Antibody Fv edits against a bacterial HMA domain-containing protein

The target was a bacterial HMA domain-containing protein: MTTSSTTFSVSGMSCAHCVSAVTRAVQQVDAGANVQVDLDKQTVAVTSGASTDAVKAAIEQAGYPVKSSG

The starting Fv, numbered sequentially along each chain: VH: QVQLVQSGAEVRKPGASVTVSCKTSGYTSADTYIVWVRQAPGQGLEWMGVIALNIDFTYFAQKFKGRVTLTRDTSTSTVFMELSSLRSDDTAIYYCARQDIYQDGGRETSGIFFWGQGTLVTVSS VL: DIVMTQSPLSLPVTPGEAASISCRSSQSLLPLGRNIFFDWYLQKPGQSPQLLIYLIPGKNTGVPHRFSGSGSGTEFTLKISRVEAEDVGVYYCMQSGFRYTFGQGTKVEIK

A model of the two together, with the target as the first chain:
């Protein structure tokens, strides 16, 4: 069973409320996902068994455009 | 019933560091945050930083970046605030407070609903 | 950072009078759709702060009907329709849409 870590560069995050929205969106895709948000760097680091595309879509549907991922 | 219990009063000399602990009880979620606020004698409330309990997230007031470290110990449901390079104007009551963000009737609810008892930190020569 | 400016800073009242506290933000507080991340807190003498109004105009559990919050954009108001002796203390506005910023506090006391 393999999980992977992907860091998404996003825009529009300004507060704990944004962190809550992004975290909730990712965990609807994978309830066990580890989510690390950095508001200063505007990044979301996700460790999950779900695909990168599914996680990216979730973040974007929450209202936070993804600029890049790695 | 959510409660926040803080460690006891501290006395320090200028240049030292201090750590205040804050233990929370009750159900917690990915949207549970501990907010740190201080109040100097006779002064208002000043936000220092916030740490999430169950996800990796911290955020700090600009004034305290580089001096404040927030950590957590999930096994004891405890958060730690360390303030370094203390000065006499860091003398204050330090509060931890619990912010929960959740859905209530289809609407997001967010508030700092629960506050610790406060910890007096005195910095004097 | 968003600066929150309260007025008045001191508000002596007679029991039974109405009281009104203003809070002005340096920037508009509408960061996510129609949600306004603006709260009012009361700190009674010798106590920790307690939440009165959250996500204006939401009332916290147990807050008497005489308290109401209103406002949008940069101008916000807390009203107490009939002040009681138990309402004394310092009232703080706070925004949480970008970091957390408290106003300076308004001390309400019985004259």

All structures and outcomes here were model predictions, and none was tested experimentally.

Carrying VH tyrosine 59 to phenylalanine, VL serine 96 to arginine and VL arginine 99 to isoleucine, the first mutant was predicted to attach far less firmly than its parent, the starting Fv. In the parent, Tyr59 (CDR-H2) lay against target Leu39, while in CDR-L3 Ser96 hydrogen-bonded to target His17 and Arg99 formed a salt bridge with target Asp40. The mutant could not be placed reliably, and no single edit could be blamed.

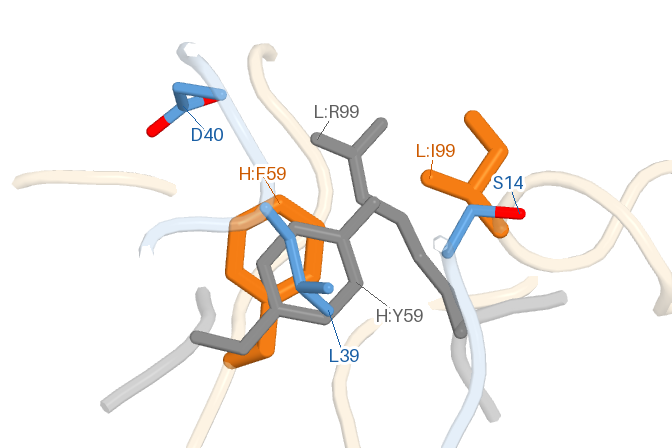
VH tyrosine 59 to phenylalanine and VL arginine 99 to isoleucine, with old side chains gray, new ones orange, and target Ser14, Leu39 and Asp40 blue. Here and below, any dashes link polar atoms that lie close in one sampled model; the text goes by what most predictions agree on, which may be fewer bonds.

VL phenylalanine 37 to glutamate, in CDR-L1, was evaluated next and gave a looser predicted binder. Glutamate kept the contact with target His17 and added a hydrogen bond to it. VH Glu108 also bonded to that histidine, while VL Ser96 lost its side-chain bond. The new polar contacts apparently did not make up for the aromatic ring.

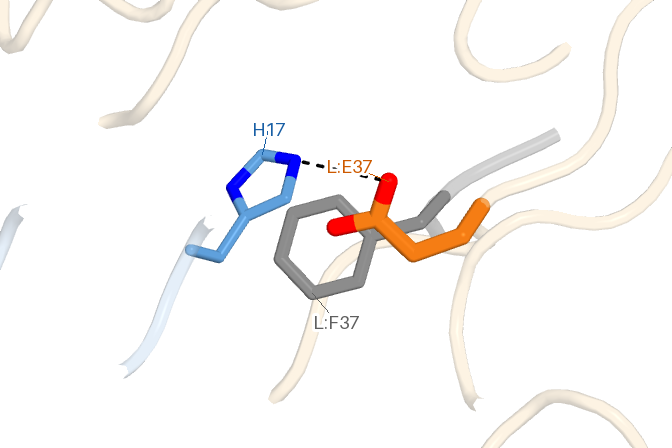
VL phenylalanine 37 to glutamate, beside target His17.

Computed against the parent, VH aspartate 56 to asparagine was flat for binding and was not kept. Both CDR-H2 side chains touched and hydrogen-bonded to target Gln36, although a backbone bond to target Val37 disappeared. Neither that bond nor the charge seemed essential.

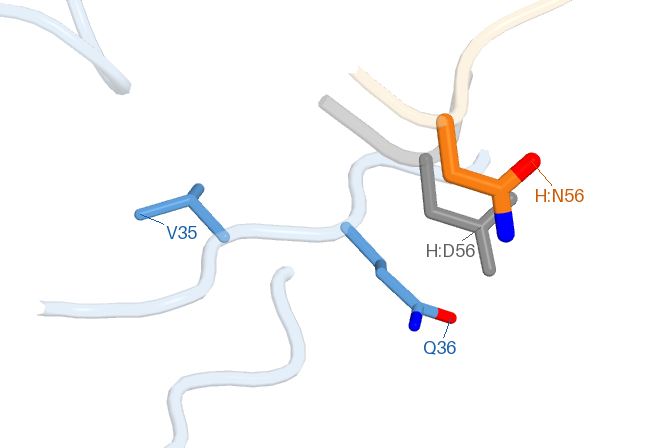
VH aspartate 56 to asparagine, with target Val35 and Gln36.

With VH tyrosine 59 to arginine, the Fv was expected to attach far less firmly, and no reliable bound structure emerged. A flexible, charged side chain was probably a poor substitute for the ring against hydrophobic target Leu39.

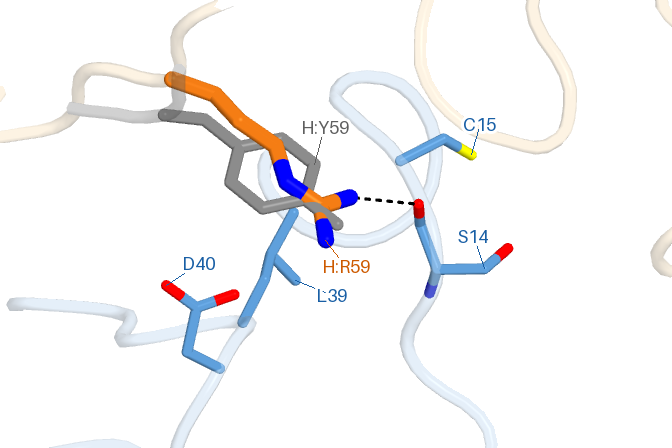
VH tyrosine 59 to arginine, with target Ser14, Cys15, Leu39 and Asp40.

VL serine 96 to glycine and VL tyrosine 100 to alanine together gave a binder modelled to be about as tight as the parent, which was retained. CDR-L3 lost its hydrogen bonds to target His17 and Ser14 and a faint contact with Ala16. New bonds from VH Ala30 and Tyr33 to target Ser20 may have compensated.

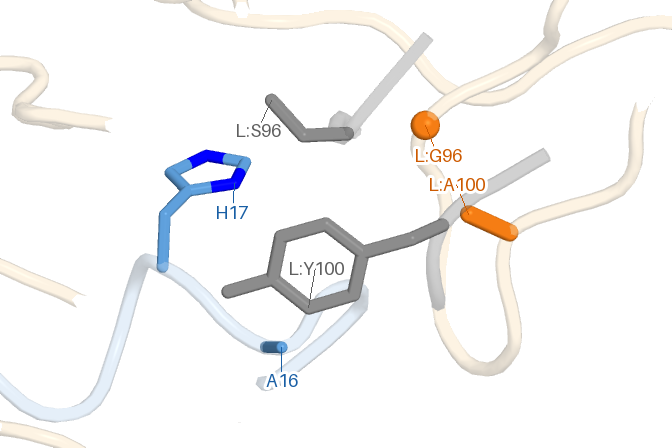
VL serine 96 to glycine and tyrosine 100 to alanine, with target Ala16 and His17.

For VL phenylalanine 98 to histidine, the computed outcome was positive for binding, and this mutant became the parent. The CDR-L3 phenylalanine had rested on target Ser14, whereas histidine only grazed Ser14 and Cys15. The contacts did not explain the gain.

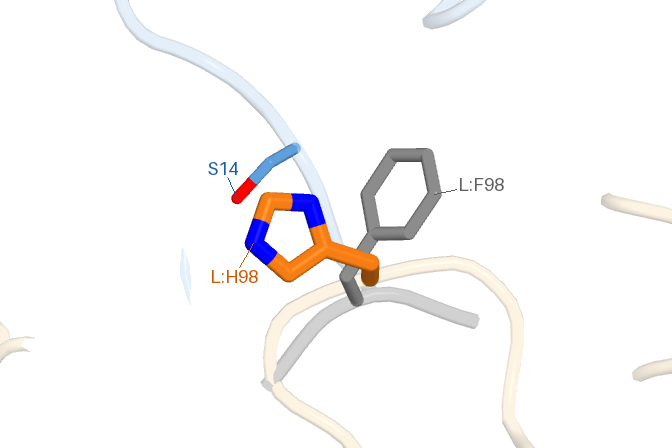
VL phenylalanine 98 to histidine, near target Ser14.

Carrying VH aspartate 56 to proline, glutamine 103 to leucine and glutamate 108 to isoleucine, the next mutant was predicted to attach more firmly and became the parent. Pro56 stayed against target Gln36 without the hydrogen bond. In CDR-H3, Leu103 kept the contact with target Arg24 and also reached Ser20, while Ile108 replaced a hydrogen bond to target His17 with nonpolar contact. VH Tyr33 gained bonds to target Ala16 and Ser20. Covering the target helix with hydrophobic side chains plausibly helped, though no edit was tried alone.

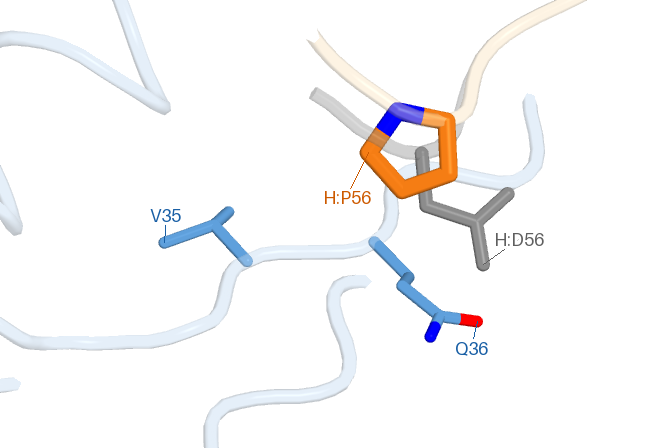
VH aspartate 56 to proline, with target Val35 and Gln36.

VH phenylalanine 57 to proline and VH serine 110 to glycine were evaluated together and gave a far looser predicted binder. Phe57 (CDR-H2) had spanned target Ala16, Val19 and Leu39, but proline reached only Val19. Gly110 (CDR-H3) lacked the hydroxyl that had bonded to target His17. Either loss, or altered loop conformations, could have been responsible.

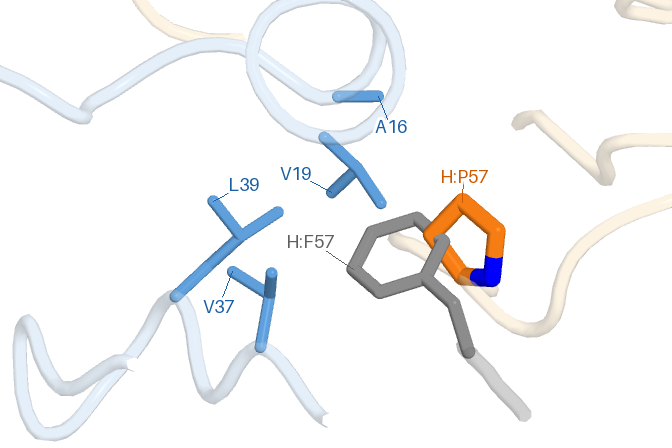
VH phenylalanine 57 to proline, with target Ala16, Val19, Val37 and Leu39.

Computed against the parent, VH aspartate 100 to glutamate with VL glycine 33 to phenylalanine was positive for binding, and both edits were carried forward. Neither acid held a lasting target contact from CDR-H3. In CDR-L1, where glycine had also made none, Phe33 settled against target His17 and Ala21. The added ring was the likelier cause, but its effect was not isolated.

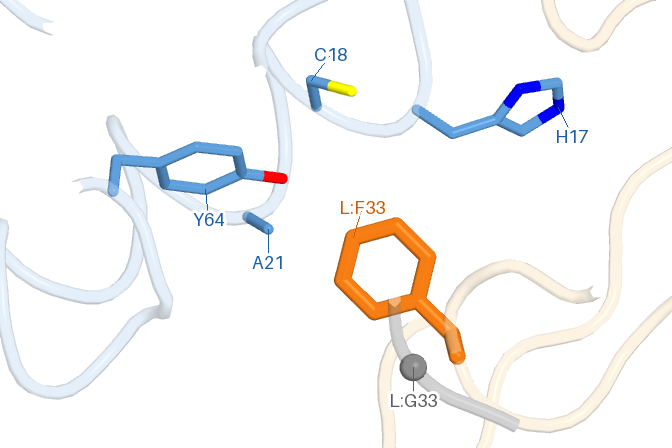
VL glycine 33 to phenylalanine, with target His17, Cys18, Ala21 and Tyr64.

With VH phenylalanine 57 to leucine and VL phenylalanine 37 to tyrosine, the Fv was expected to attach less firmly. Leu57 kept target Val19 but lost Ala16 and Leu39, and Tyr37 kept target His17 but lost Cys15. VL Phe33 exchanged target His17 for Tyr64. Like proline, leucine seemed too small for the hydrophobic patch, although the tyrosine may have shared the blame.

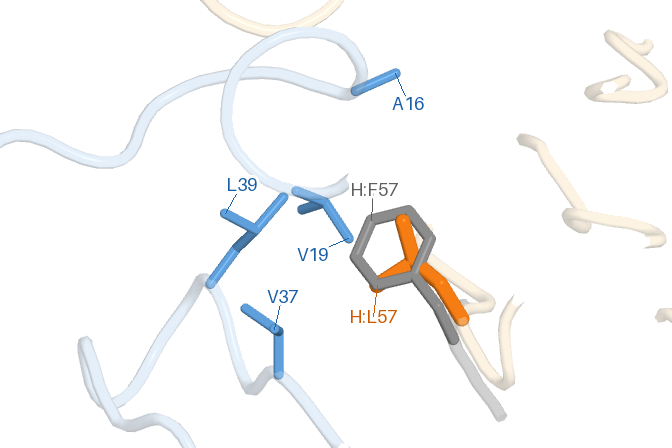
VH phenylalanine 57 to leucine, with target Ala16, Val19, Val37 and Leu39.

Evaluating VH tyrosine 33 to leucine with VL leucine 32 to asparagine gave a far looser modelled binder. Tyr33 (CDR-H1) had lain against target Ala16 and hydrogen-bonded to both Ala16 and Ser20. Leucine, with no hydroxyl, merely brushed Ala16. VL residue 32 (CDR-L1) was marginal to the interface in both forms, so the missing tyrosine probably mattered more, though VL Phe33 also lost its contacts.

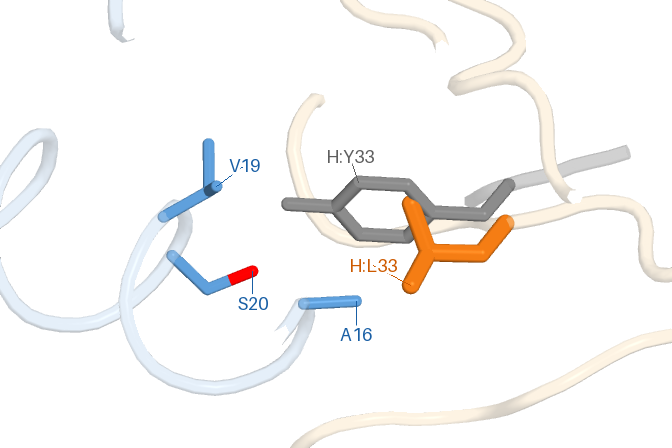
VH tyrosine 33 to leucine, with target Ala16, Val19 and Ser20.

For VH tyrosine 33 to glutamine, VH glutamine 99 to leucine and VL histidine 98 to tyrosine, the computed outcome was strongly negative for binding. Gln33 preserved only the bond to the backbone of target Ala16, and Leu99 (CDR-H3) could not replace the glutamine's bond to target His17. Tyr98 stayed as peripheral as histidine. The lost bonds to the helix offered a likely explanation.

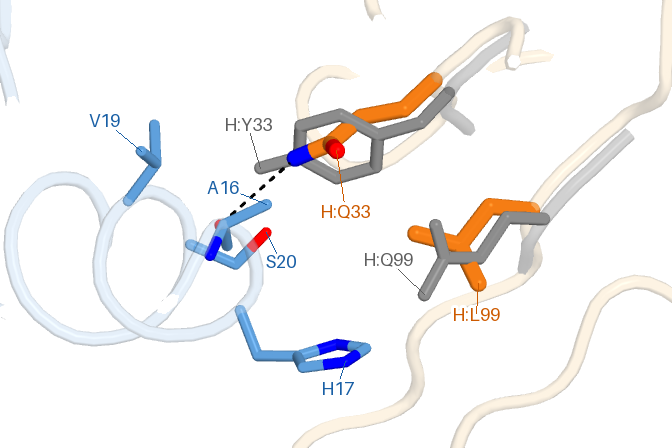
VH tyrosine 33 to glutamine and glutamine 99 to leucine, with target Ala16, His17, Val19 and Ser20.

Carrying VL serine 96 to threonine, the Fv was predicted to attach about as firmly as the parent, which stayed unchanged. Both residues bonded to target His17 through their backbone, so the extra methyl group appeared to be tolerated.

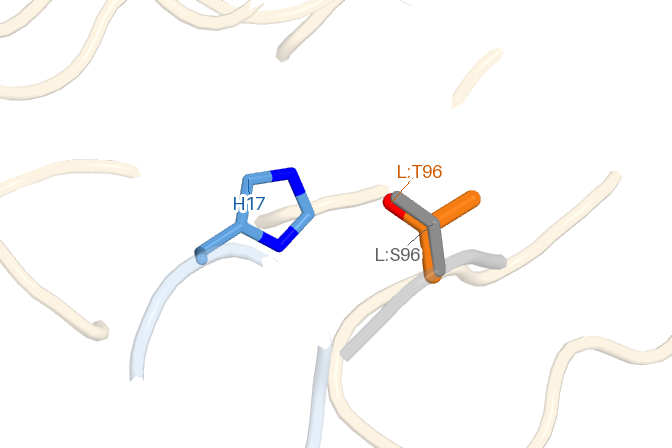
VL serine 96 to threonine, beside target His17.

VL leucine 32 to isoleucine, evaluated with VL glycine 58 to asparagine, gave a looser predicted binder. Residue 32 still only skimmed target Ser14 and Cys15, and residue 58 (CDR-L2) made no stable target contact in either form. The contacts left this loss unexplained.

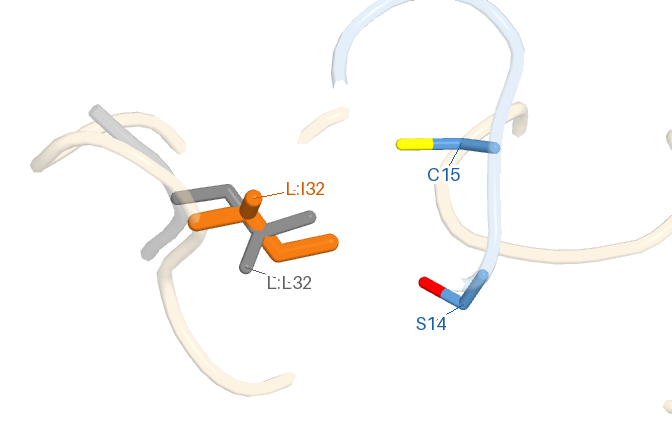
VL leucine 32 to isoleucine, with target Ser14 and Cys15.

Computed against the parent, VH serine 110 to phenylalanine with VL serine 96 to tyrosine was negative for binding. Both positions lost their hydrogen bonds to target His17. Tyr96 leaned on that histidine instead, VL Phe33 lost touch with it, and Phe110 found no lasting target contact. The two large rings may have crowded the site.

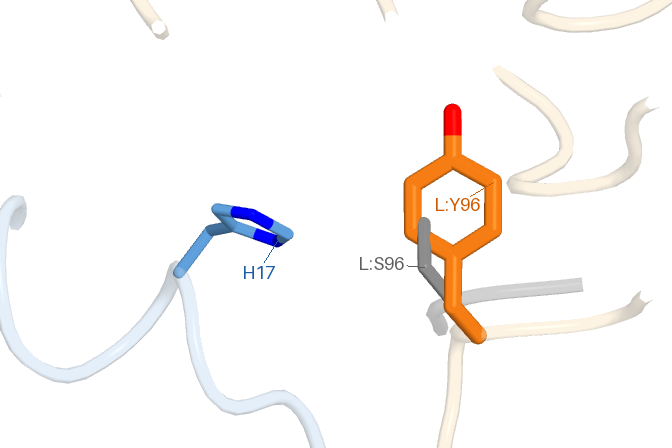
VL serine 96 to tyrosine, beside target His17.

The best design combined VH Pro56, Glu100, Leu103 and Ile108 with VL Phe33 and His98. It had a confidently modelled interface and was predicted to bind far better than the starting Fv.

Its sequence: VH: QVQLVQSGAEVRKPGASVTVSCKTSGYTSADTYIVWVRQAPGQGLEWMGVIALNIPFTYFAQKFKGRVTLTRDTSTSTVFMELSSLRSDDTAIYYCARQEIYLDGGRITSGIFFWGQGTLVTVSS VL: DIVMTQSPLSLPVTPGEAASISCRSSQSLLPLFRNIFFDWYLQKPGQSPQLLIYLIPGKNTGVPHRFSGSGSGTEFTLKISRVEAEDVGVYYCMQSGHRYTFGQGTKVEIK

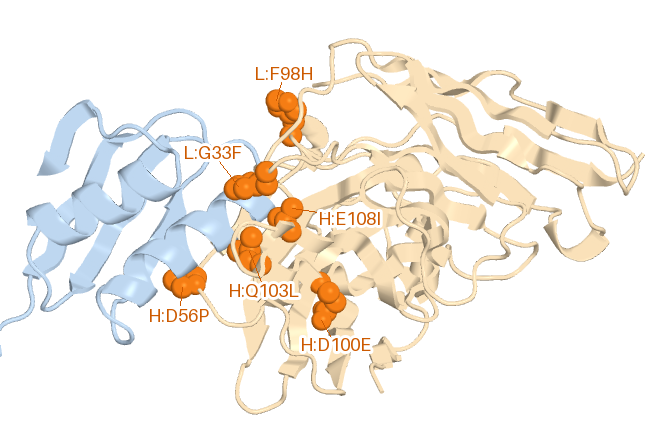
The whole final complex, with the target pale blue, the Fv pale orange and side chains that differ from the start as orange spheres.

Overall, the predictions favored covering the target helix from Ala16 to Arg24 with nonpolar side chains while keeping polar anchors. Around target His17, that meant aromatic VL Phe33 and Phe37, aliphatic VH Ile101 and Ile108, and hydrogen bonds from VH Gln99 and Ser110. VH Tyr33 supplied a ring and hydroxyl for target Ala16 and Ser20, and VH Leu103 covered target Ser20, Ala21 and Arg24. Aromatic VH Phe57 and Tyr59 suited the hydrophobic patch around target Leu39. Salt bridges from VH Asp31 to target Arg24, and from VH Lys65 and VL Arg99 to target Asp40, persisted but were never probed singly.

The predictions disfavored arginine at VH 59 and glutamate at VL 37. On the weaker evidence of combined edits, they also argued against removing the rings at VH 33 and 57 or placing bulky residues at VH 110 and VL 96.